The target is a DUF3173 domain-containing protein from Bacillota: MSVTICKDDLIEMGYKKYQAISLIRQAKAIMVHQKGCPYYNNKRLGRVPREVVEEILGVSFELEMSGINE

The starting binder is a nanobody, numbered sequentially along its chain: QVQLVESGGGLVQPGGSLRLSCAASGFNFEDEIMNWVRQPPGKGLEWVSGILFDGSYTTYADSVEGRFTIIRDNDKKMVYLQMTSLKTEDTAVYYCARYSDSDDGGVGFHEGQGTQVTVSS

Backbone model:
Amino acid sequence: MSVTICKDDLIEMGYKKYQAISLIRQAKAIMVHQKGCPYYNNKRLGRVPREVVEEILGVSFELEMSGINE
Amino acid sequence: QVQLVESGGGLVQPGGSLRLSCAASGFNFEDEIMNWVRQPPGKGLEWVSGILFDGSYTTYADSVEGRFTIIRDNDKKMVYLQMTSLKTEDTAVYYCARYSDSDDGGVGFHEGQGTQVTVSS
Repeated sequence: MSVTICKDDLIEMGYKKYQAISLIRQAKAIMVHQKGCPYYNNKRLGRVPREVVEEILGVSFELEMSGINE
Repeated sequence: QVQLVESGGGLVQPGGSLRLSCAASGFNFEDEIMNWVRQPPGKGLEWVSGILFDGSYTTYADSVEGRFTIIRDNDKKMVYLQMTSLKTEDTAVYYCARYSDSDDGGVGFHEGQGTQVTVSS
């Protein structure tokens, strides 16, 4: 299970491109402003913690790792 | 042009209630996560609450959970913040926000003028 997630992962899950962008930006803002992690204060950074995106969406991604633990 | 216009702030006593409004235009509002952030006097920005694209899920800072409610109306392109049980530490300028990358190279928000909430005896 990947601990980070990017825009393309979200699009593959069925989010519209603009929604995926909004999720990544929101997650970076949470990392910087709520969790005190200035590493994410970077417009070029495209991967964010999966757990933070799950918090934003109110879901748990029960991702089936491709080919793992069938 | 992206526009966010906040209103509804004012002076209230501790324990009081207030409803903030935010009118949005110039962007795909229904596909954007919307937020309230606030800036207390002499302090930096503090995230208050967020609401998912369709309003199906809402999140709150620990300091306001149970007292504040965020609501959106995608047909009218409005976001609201219903505040109750207000405390003096809630005193701040409140901004409706969508997060964006800023030219400063950081994570910022696109904001309106804000609306002042003052909680004082």

The site is mostly helical. The target offers nonpolar surface at Tyr18, Leu23, Ala29, Ile56 and Leu57, positive charges at Lys16, Arg25 and Lys28, and a loop running through Asn41 and Lys43. All structures and binding outcomes here are computer predictions, not measurements.

## Trial 1: Position 33

Q: What happens if we change Ile33 to Pro in CDR1, the nanobody's first binding loop?

A: Predicted binding is severely impaired. Ile33 rests against target Leu23 and Gln26, and its backbone hydrogen-bonds to target Ser22. With proline, no reliable pose emerges, perhaps because its ring constrains the backbone and removes the amide hydrogen.

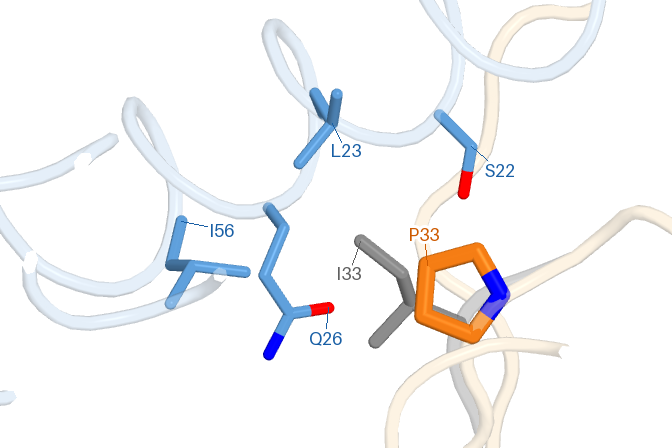
Ile33 to Pro, overlaid on the earlier pose, with the old side chain gray, the new one orange and target Ser22, Leu23 and Gln26 blue. Dashes in these pictures mark polar contacts in a single prediction; only those that persist from model to model count as bonds in the text.

## Trial 2: Positions 32 and 107

Q: How about Glu32 to Tyr in CDR1, with Val107 to Ile in CDR3?

A: This is expected to be a weaker binder. Tyr32 loses glutamate's hydrogen bond to target Tyr18, while Ile107 keeps target Lys28 but loses Ala29 and Asn41. Either change could be responsible.

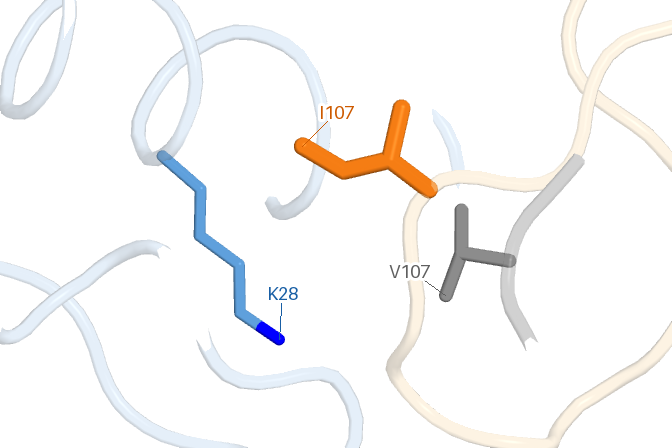
Val107 to Ile near target Lys28, with the old binder overlaid on the new pose.

## Trial 3: Positions 31 and 53

Q: What does Asp31 to Asn do alongside Phe53 to Gln in CDR2?

A: The pair is predicted to impair binding greatly, leaving no trustworthy pose. It removes the charge that pairs with target Lys16 and the ring that lies against target Gln19 and Leu23.

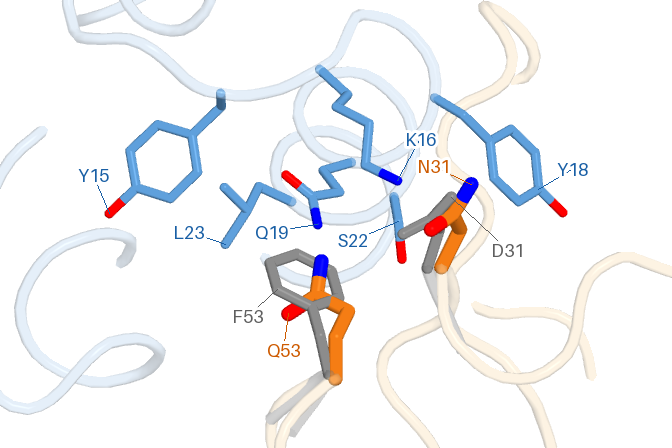
Asp31 to Asn and Phe53 to Gln, overlaid on the earlier pose beside target Lys16, Gln19 and Leu23.

## Trial 4: Position 53

Q: And Phe53 to Thr on its own?

A: A far weaker binder is expected, again without a reliable pose. Threonine is probably too small and polar to cover target Gln19 and Leu23 as the ring does.

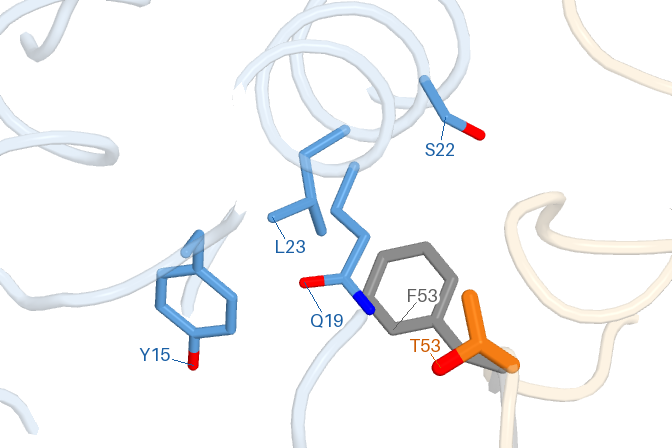
Phe53 to Thr, overlaid on the earlier pose beside target Gln19 and Leu23.

## Trial 5: Position 99

Q: How does Tyr99 to Asn in CDR3 fare?

A: It is predicted to impair binding. Asparagine keeps target Arg25 and Gln26 and adds a hydrogen bond to the target's Ser22 backbone, but loses Ala29. Binder Gly105 also loses its backbone bond to target Lys43. The new bond apparently cannot repay these losses.

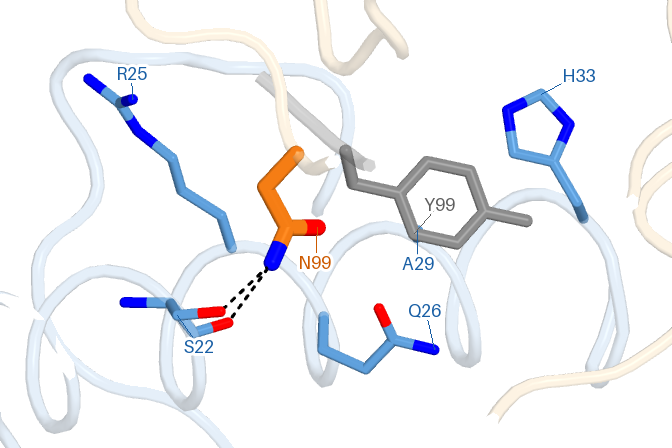
Tyr99 to Asn among target Ser22, Arg25, Gln26 and Ala29.

## Trial 6: Positions 100 and 107

Q: What if Ser100 to Lys accompanies Val107 to Ile?

A: This is expected to be a stronger binder, and it replaces the start as the best design so far. Position 100 only grazes target Arg25 either way. The larger Ile107 retains target Lys28 and the backbone bond to Asn41, and trades Ala29 for Lys43, while binder Asp101 loses its salt bridge to target Lys28. Packing along the lysines' hydrocarbon stems may help, but neither change is tested alone.

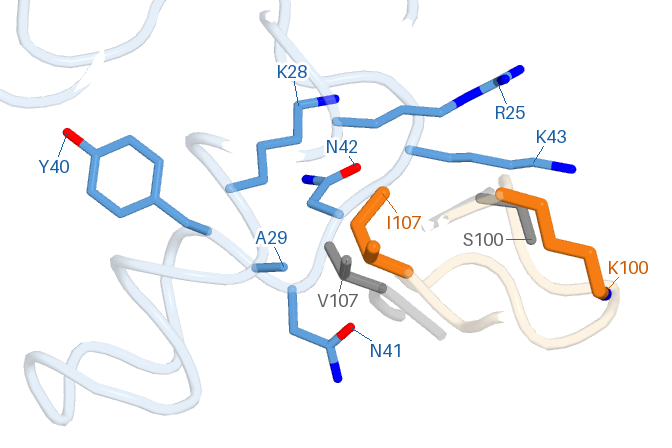
Ser100 to Lys and Val107 to Ile near target Arg25, Lys28, Asn41 and Lys43.

## Trial 7: Position 28

Q: What comes of Asn28 to Met in CDR1?

A: Predicted binding is about the same, so asparagine stays. Both side chains lean on target Tyr18, with no apparent reward for the greasier one.

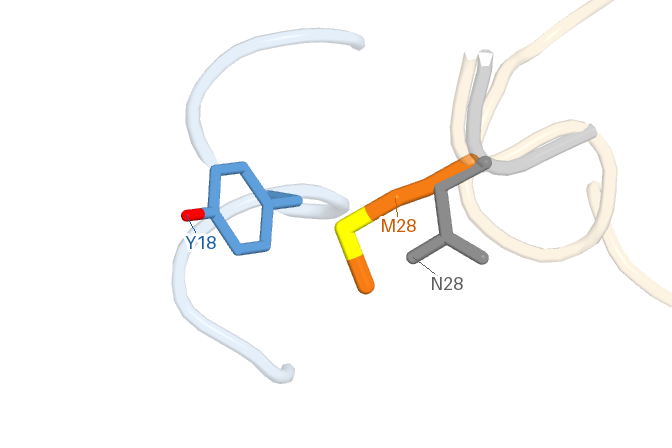
Asn28 to Met beside target Tyr18.

## Trial 8: Position 105

Q: What about Gly105 to Ala in CDR3?

A: The added methyl group is predicted to impair binding. The backbone bond to target Lys43 disappears, and binder Ile107 shifts from target Lys28, Asn41 and Lys43 to His33. The loop may need a backbone shape that glycine adopts more easily.

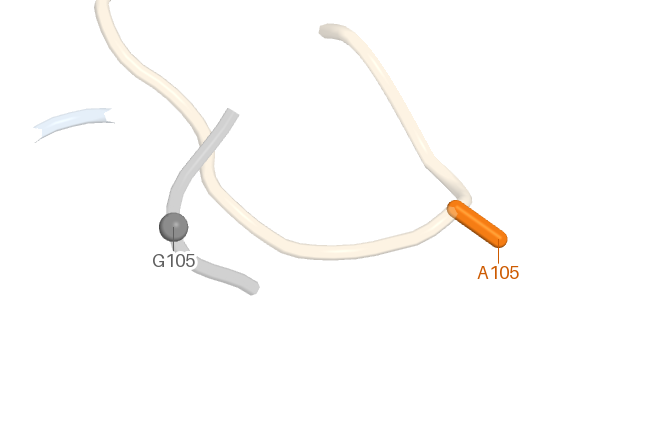
Gly105 to Ala, with the old binder overlaid on the new pose.

## Trial 9: Position 52

Q: How does CDR2 respond to Leu52 to Tyr?

A: The result is expected to be a much weaker binder. Both residues touch target Leu57, though binder Phe53 now loses target Tyr15. The bulkier ring may crowd its neighbor, but the contacts hardly explain so large a drop.

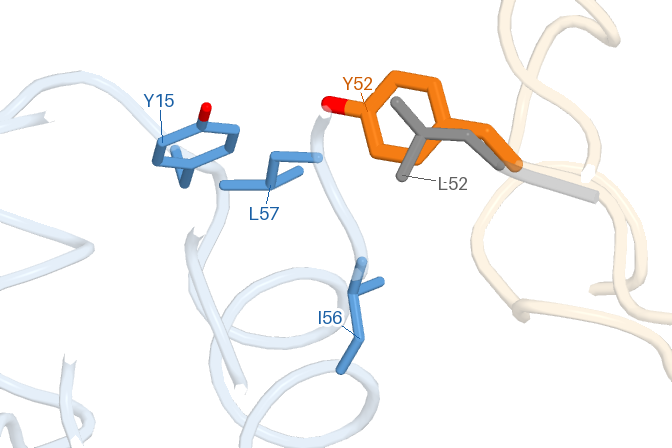
Leu52 to Tyr near target Tyr15, Ile56 and Leu57.

## Trial 10: Position 31

Q: What follows from reversing a charge, Asp31 to Arg?

A: Predicted binding is essentially unchanged, and aspartate stays. Arginine keeps target Tyr18 but gives up the salt bridge to Lys16 and the hydrogen bond to Gln19. New packing elsewhere, against target Ser22 and Arg25, may compensate.

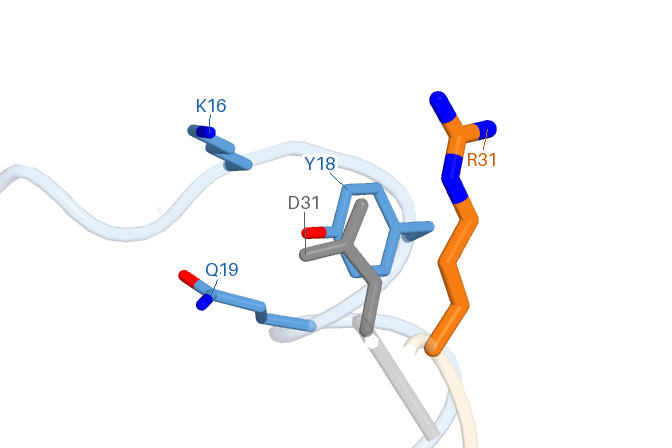
Asp31 to Arg beside target Lys16, Tyr18 and Gln19.

## Trial 11: Position 57

Q: What does Tyr57 to His in CDR2 do?

A: It is predicted to improve binding and is carried forward. Histidine preserves the contacts with target Ile56, Leu57 and Gly58 and adds a hydrogen bond to the target's Glu55 backbone. The smaller ring seems to place a donor well without sacrificing packing.

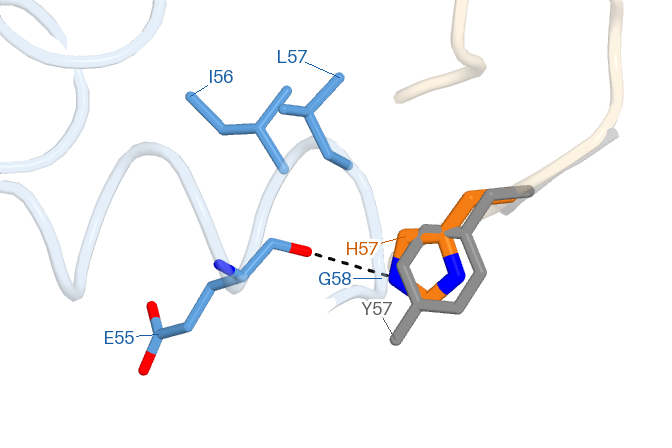
Tyr57 to His against target Glu55, Ile56, Leu57 and Gly58.

## Trial 12: Position 102

Q: How about Ser102 to Tyr in CDR3?

A: A weaker binder is expected. Neither residue does more than brush target Lys43, but binder Ile107 loses its contact there, suggesting that the ring disturbs the loop.

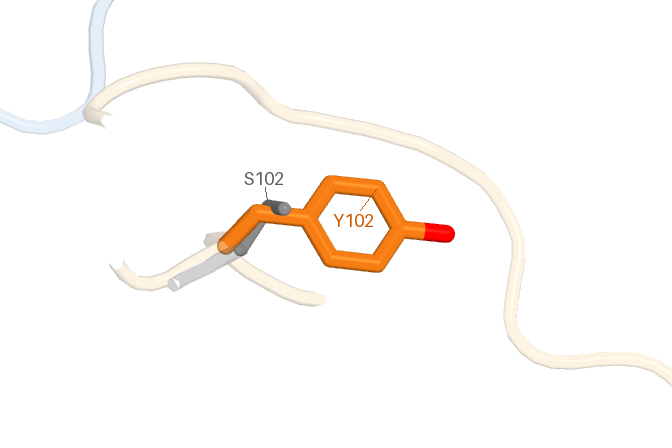
Ser102 to Tyr in the binder.

## Trial 13: Positions 28 and 106

Q: What happens with Asn28 to Val plus Gly106 to Thr?

A: Predicted binding holds level, and neither change is kept. Val28 lets go of target Tyr18, while Thr106 settles against target Asn41, which glycine only skims. The effects may cancel, or both may be small.

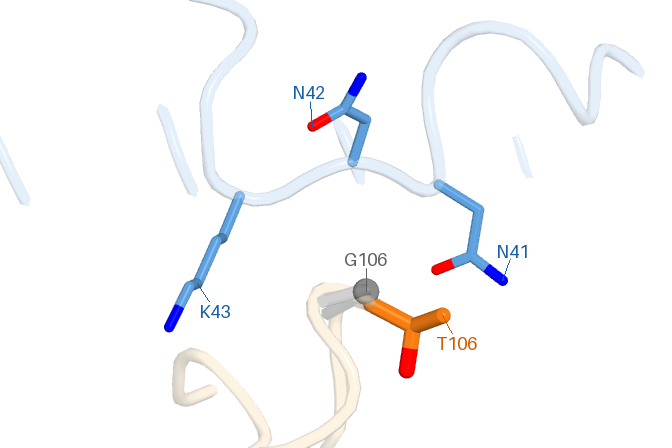
Gly106 to Thr beside target Asn41, Asn42 and Lys43.

## Trial 14: Position 107

Q: What is the effect of Ile107 to Asp?

A: This change is predicted to impair binding. Despite the nearby positive charges, aspartate finds no lasting partner. Packing against target Lys28 and Lys43 goes, as do the loop's backbone bonds to target Asn41 and Lys43. This spot appears to prefer a nonpolar side chain.

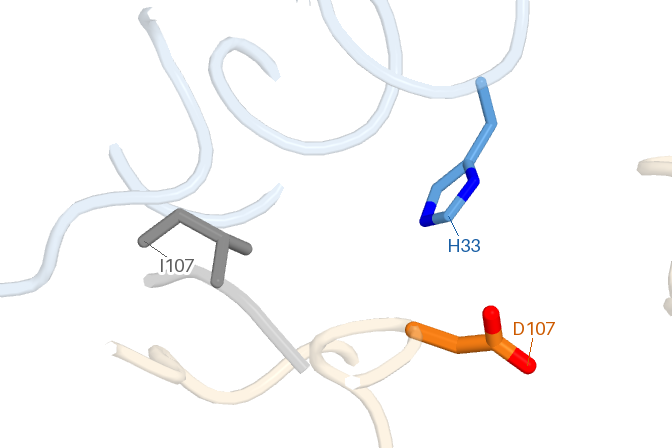
Ile107 to Asp near target His33, with the old binder overlaid on the new pose.

## Trial 15: Positions 101 and 105

Q: How do Asp101 to Leu and Gly105 to Tyr fare together?

A: They are expected to make a weaker binder. Leu101 touches target Lys28 and Lys43 but cannot keep the salt bridge to Arg25, and Tyr105 loses the backbone bond to target Lys43. Either loss could matter, and the second echoes the alanine trial.

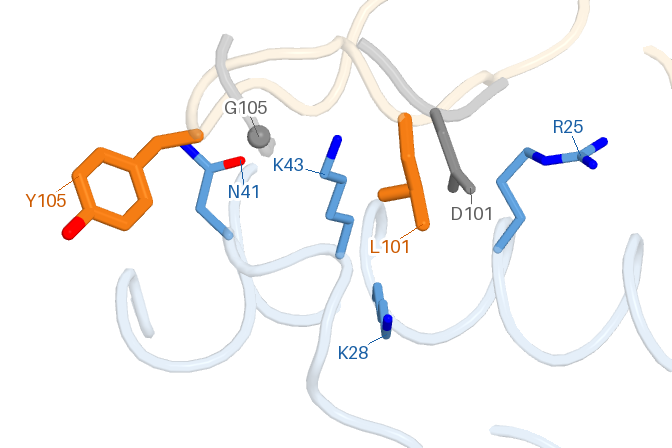
Asp101 to Leu and Gly105 to Tyr near target Arg25, Lys28, Asn41 and Lys43.

## Trial 16: Positions 53 and 101

Q: What about Phe53 to Ile with Asp101 to Gln?

A: Binding is predicted to be badly impaired, with no dependable pose. The binder gives up the ring against target Tyr15, Gln19 and Leu23 and the charge facing target Arg25. Earlier trials cast suspicion on position 53, but this one cannot divide the blame.

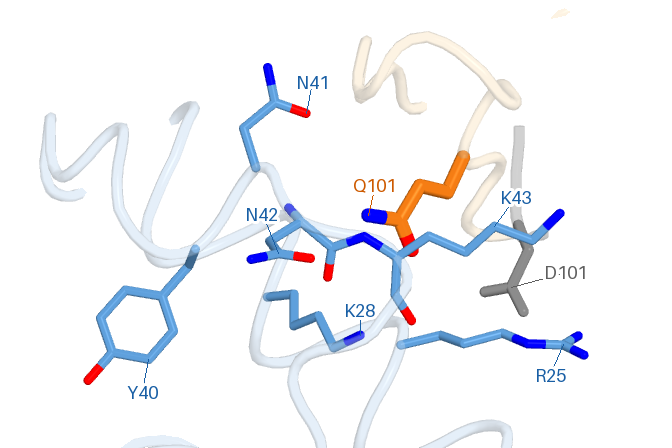
Asp101 to Gln near target Arg25, Lys28 and Lys43.

## Trial 17: Position 109

Q: What comes of Phe109 to Leu in CDR3?

A: This is expected to be a stronger binder, and the change is kept. Neither residue holds a steady contact with the target, but binder Tyr99 regains packing against target Arg25. The benefit may be indirect, through how the loop settles.

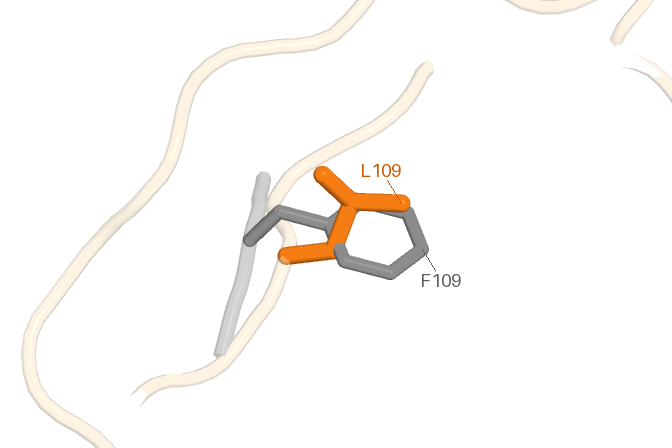
Phe109 to Leu in the binder.

## The overall best design

The best design combines Tyr57 to His, Ser100 to Lys, Val107 to Ile and Phe109 to Leu, and is expected to be a far stronger binder than the start.

Its sequence is: QVQLVESGGGLVQPGGSLRLSCAASGFNFEDEIMNWVRQPPGKGLEWVSGILFDGSHTTYADSVEGRFTIIRDNDKKMVYLQMTSLKTEDTAVYYCARYKDSDDGGIGLHEGQGTQVTVSS

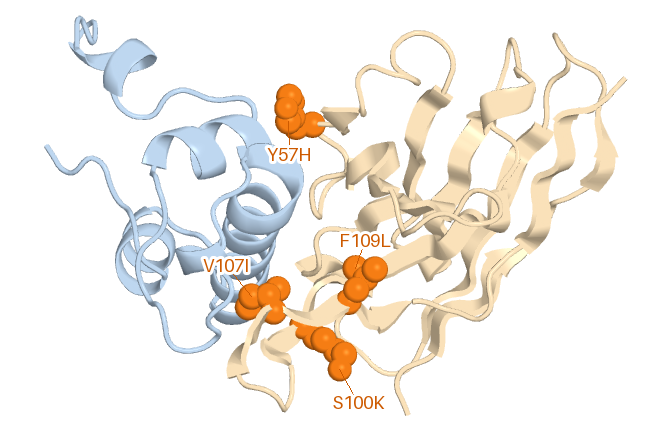
The final complex, with the target pale blue, the binder pale orange and the side chains that differ from the start as orange spheres.

## What this target wants

Against the target's helices, the predictions favor nonpolar packing from binder Ile33, Leu52, Phe53 and Tyr99, with His57 adding a hydrogen bond to the target's backbone. Binder Asn35 and Trp47 also make contact, though neither is varied.

In CDR3, they favor glycine at 105 and a branched nonpolar residue at 107 to hold the target's Asn41 to Lys43 loop, with leucine at 109. An acid at 101 suits target Arg25, although its contribution is never isolated. Binder positions 28 and 31 look more forgiving.

The predictions argue against proline at 33, tyrosine at 52 or 102, losing the rings at 53 or 99, a side chain at 105, and an acid at 107, however inviting the nearby lysines look.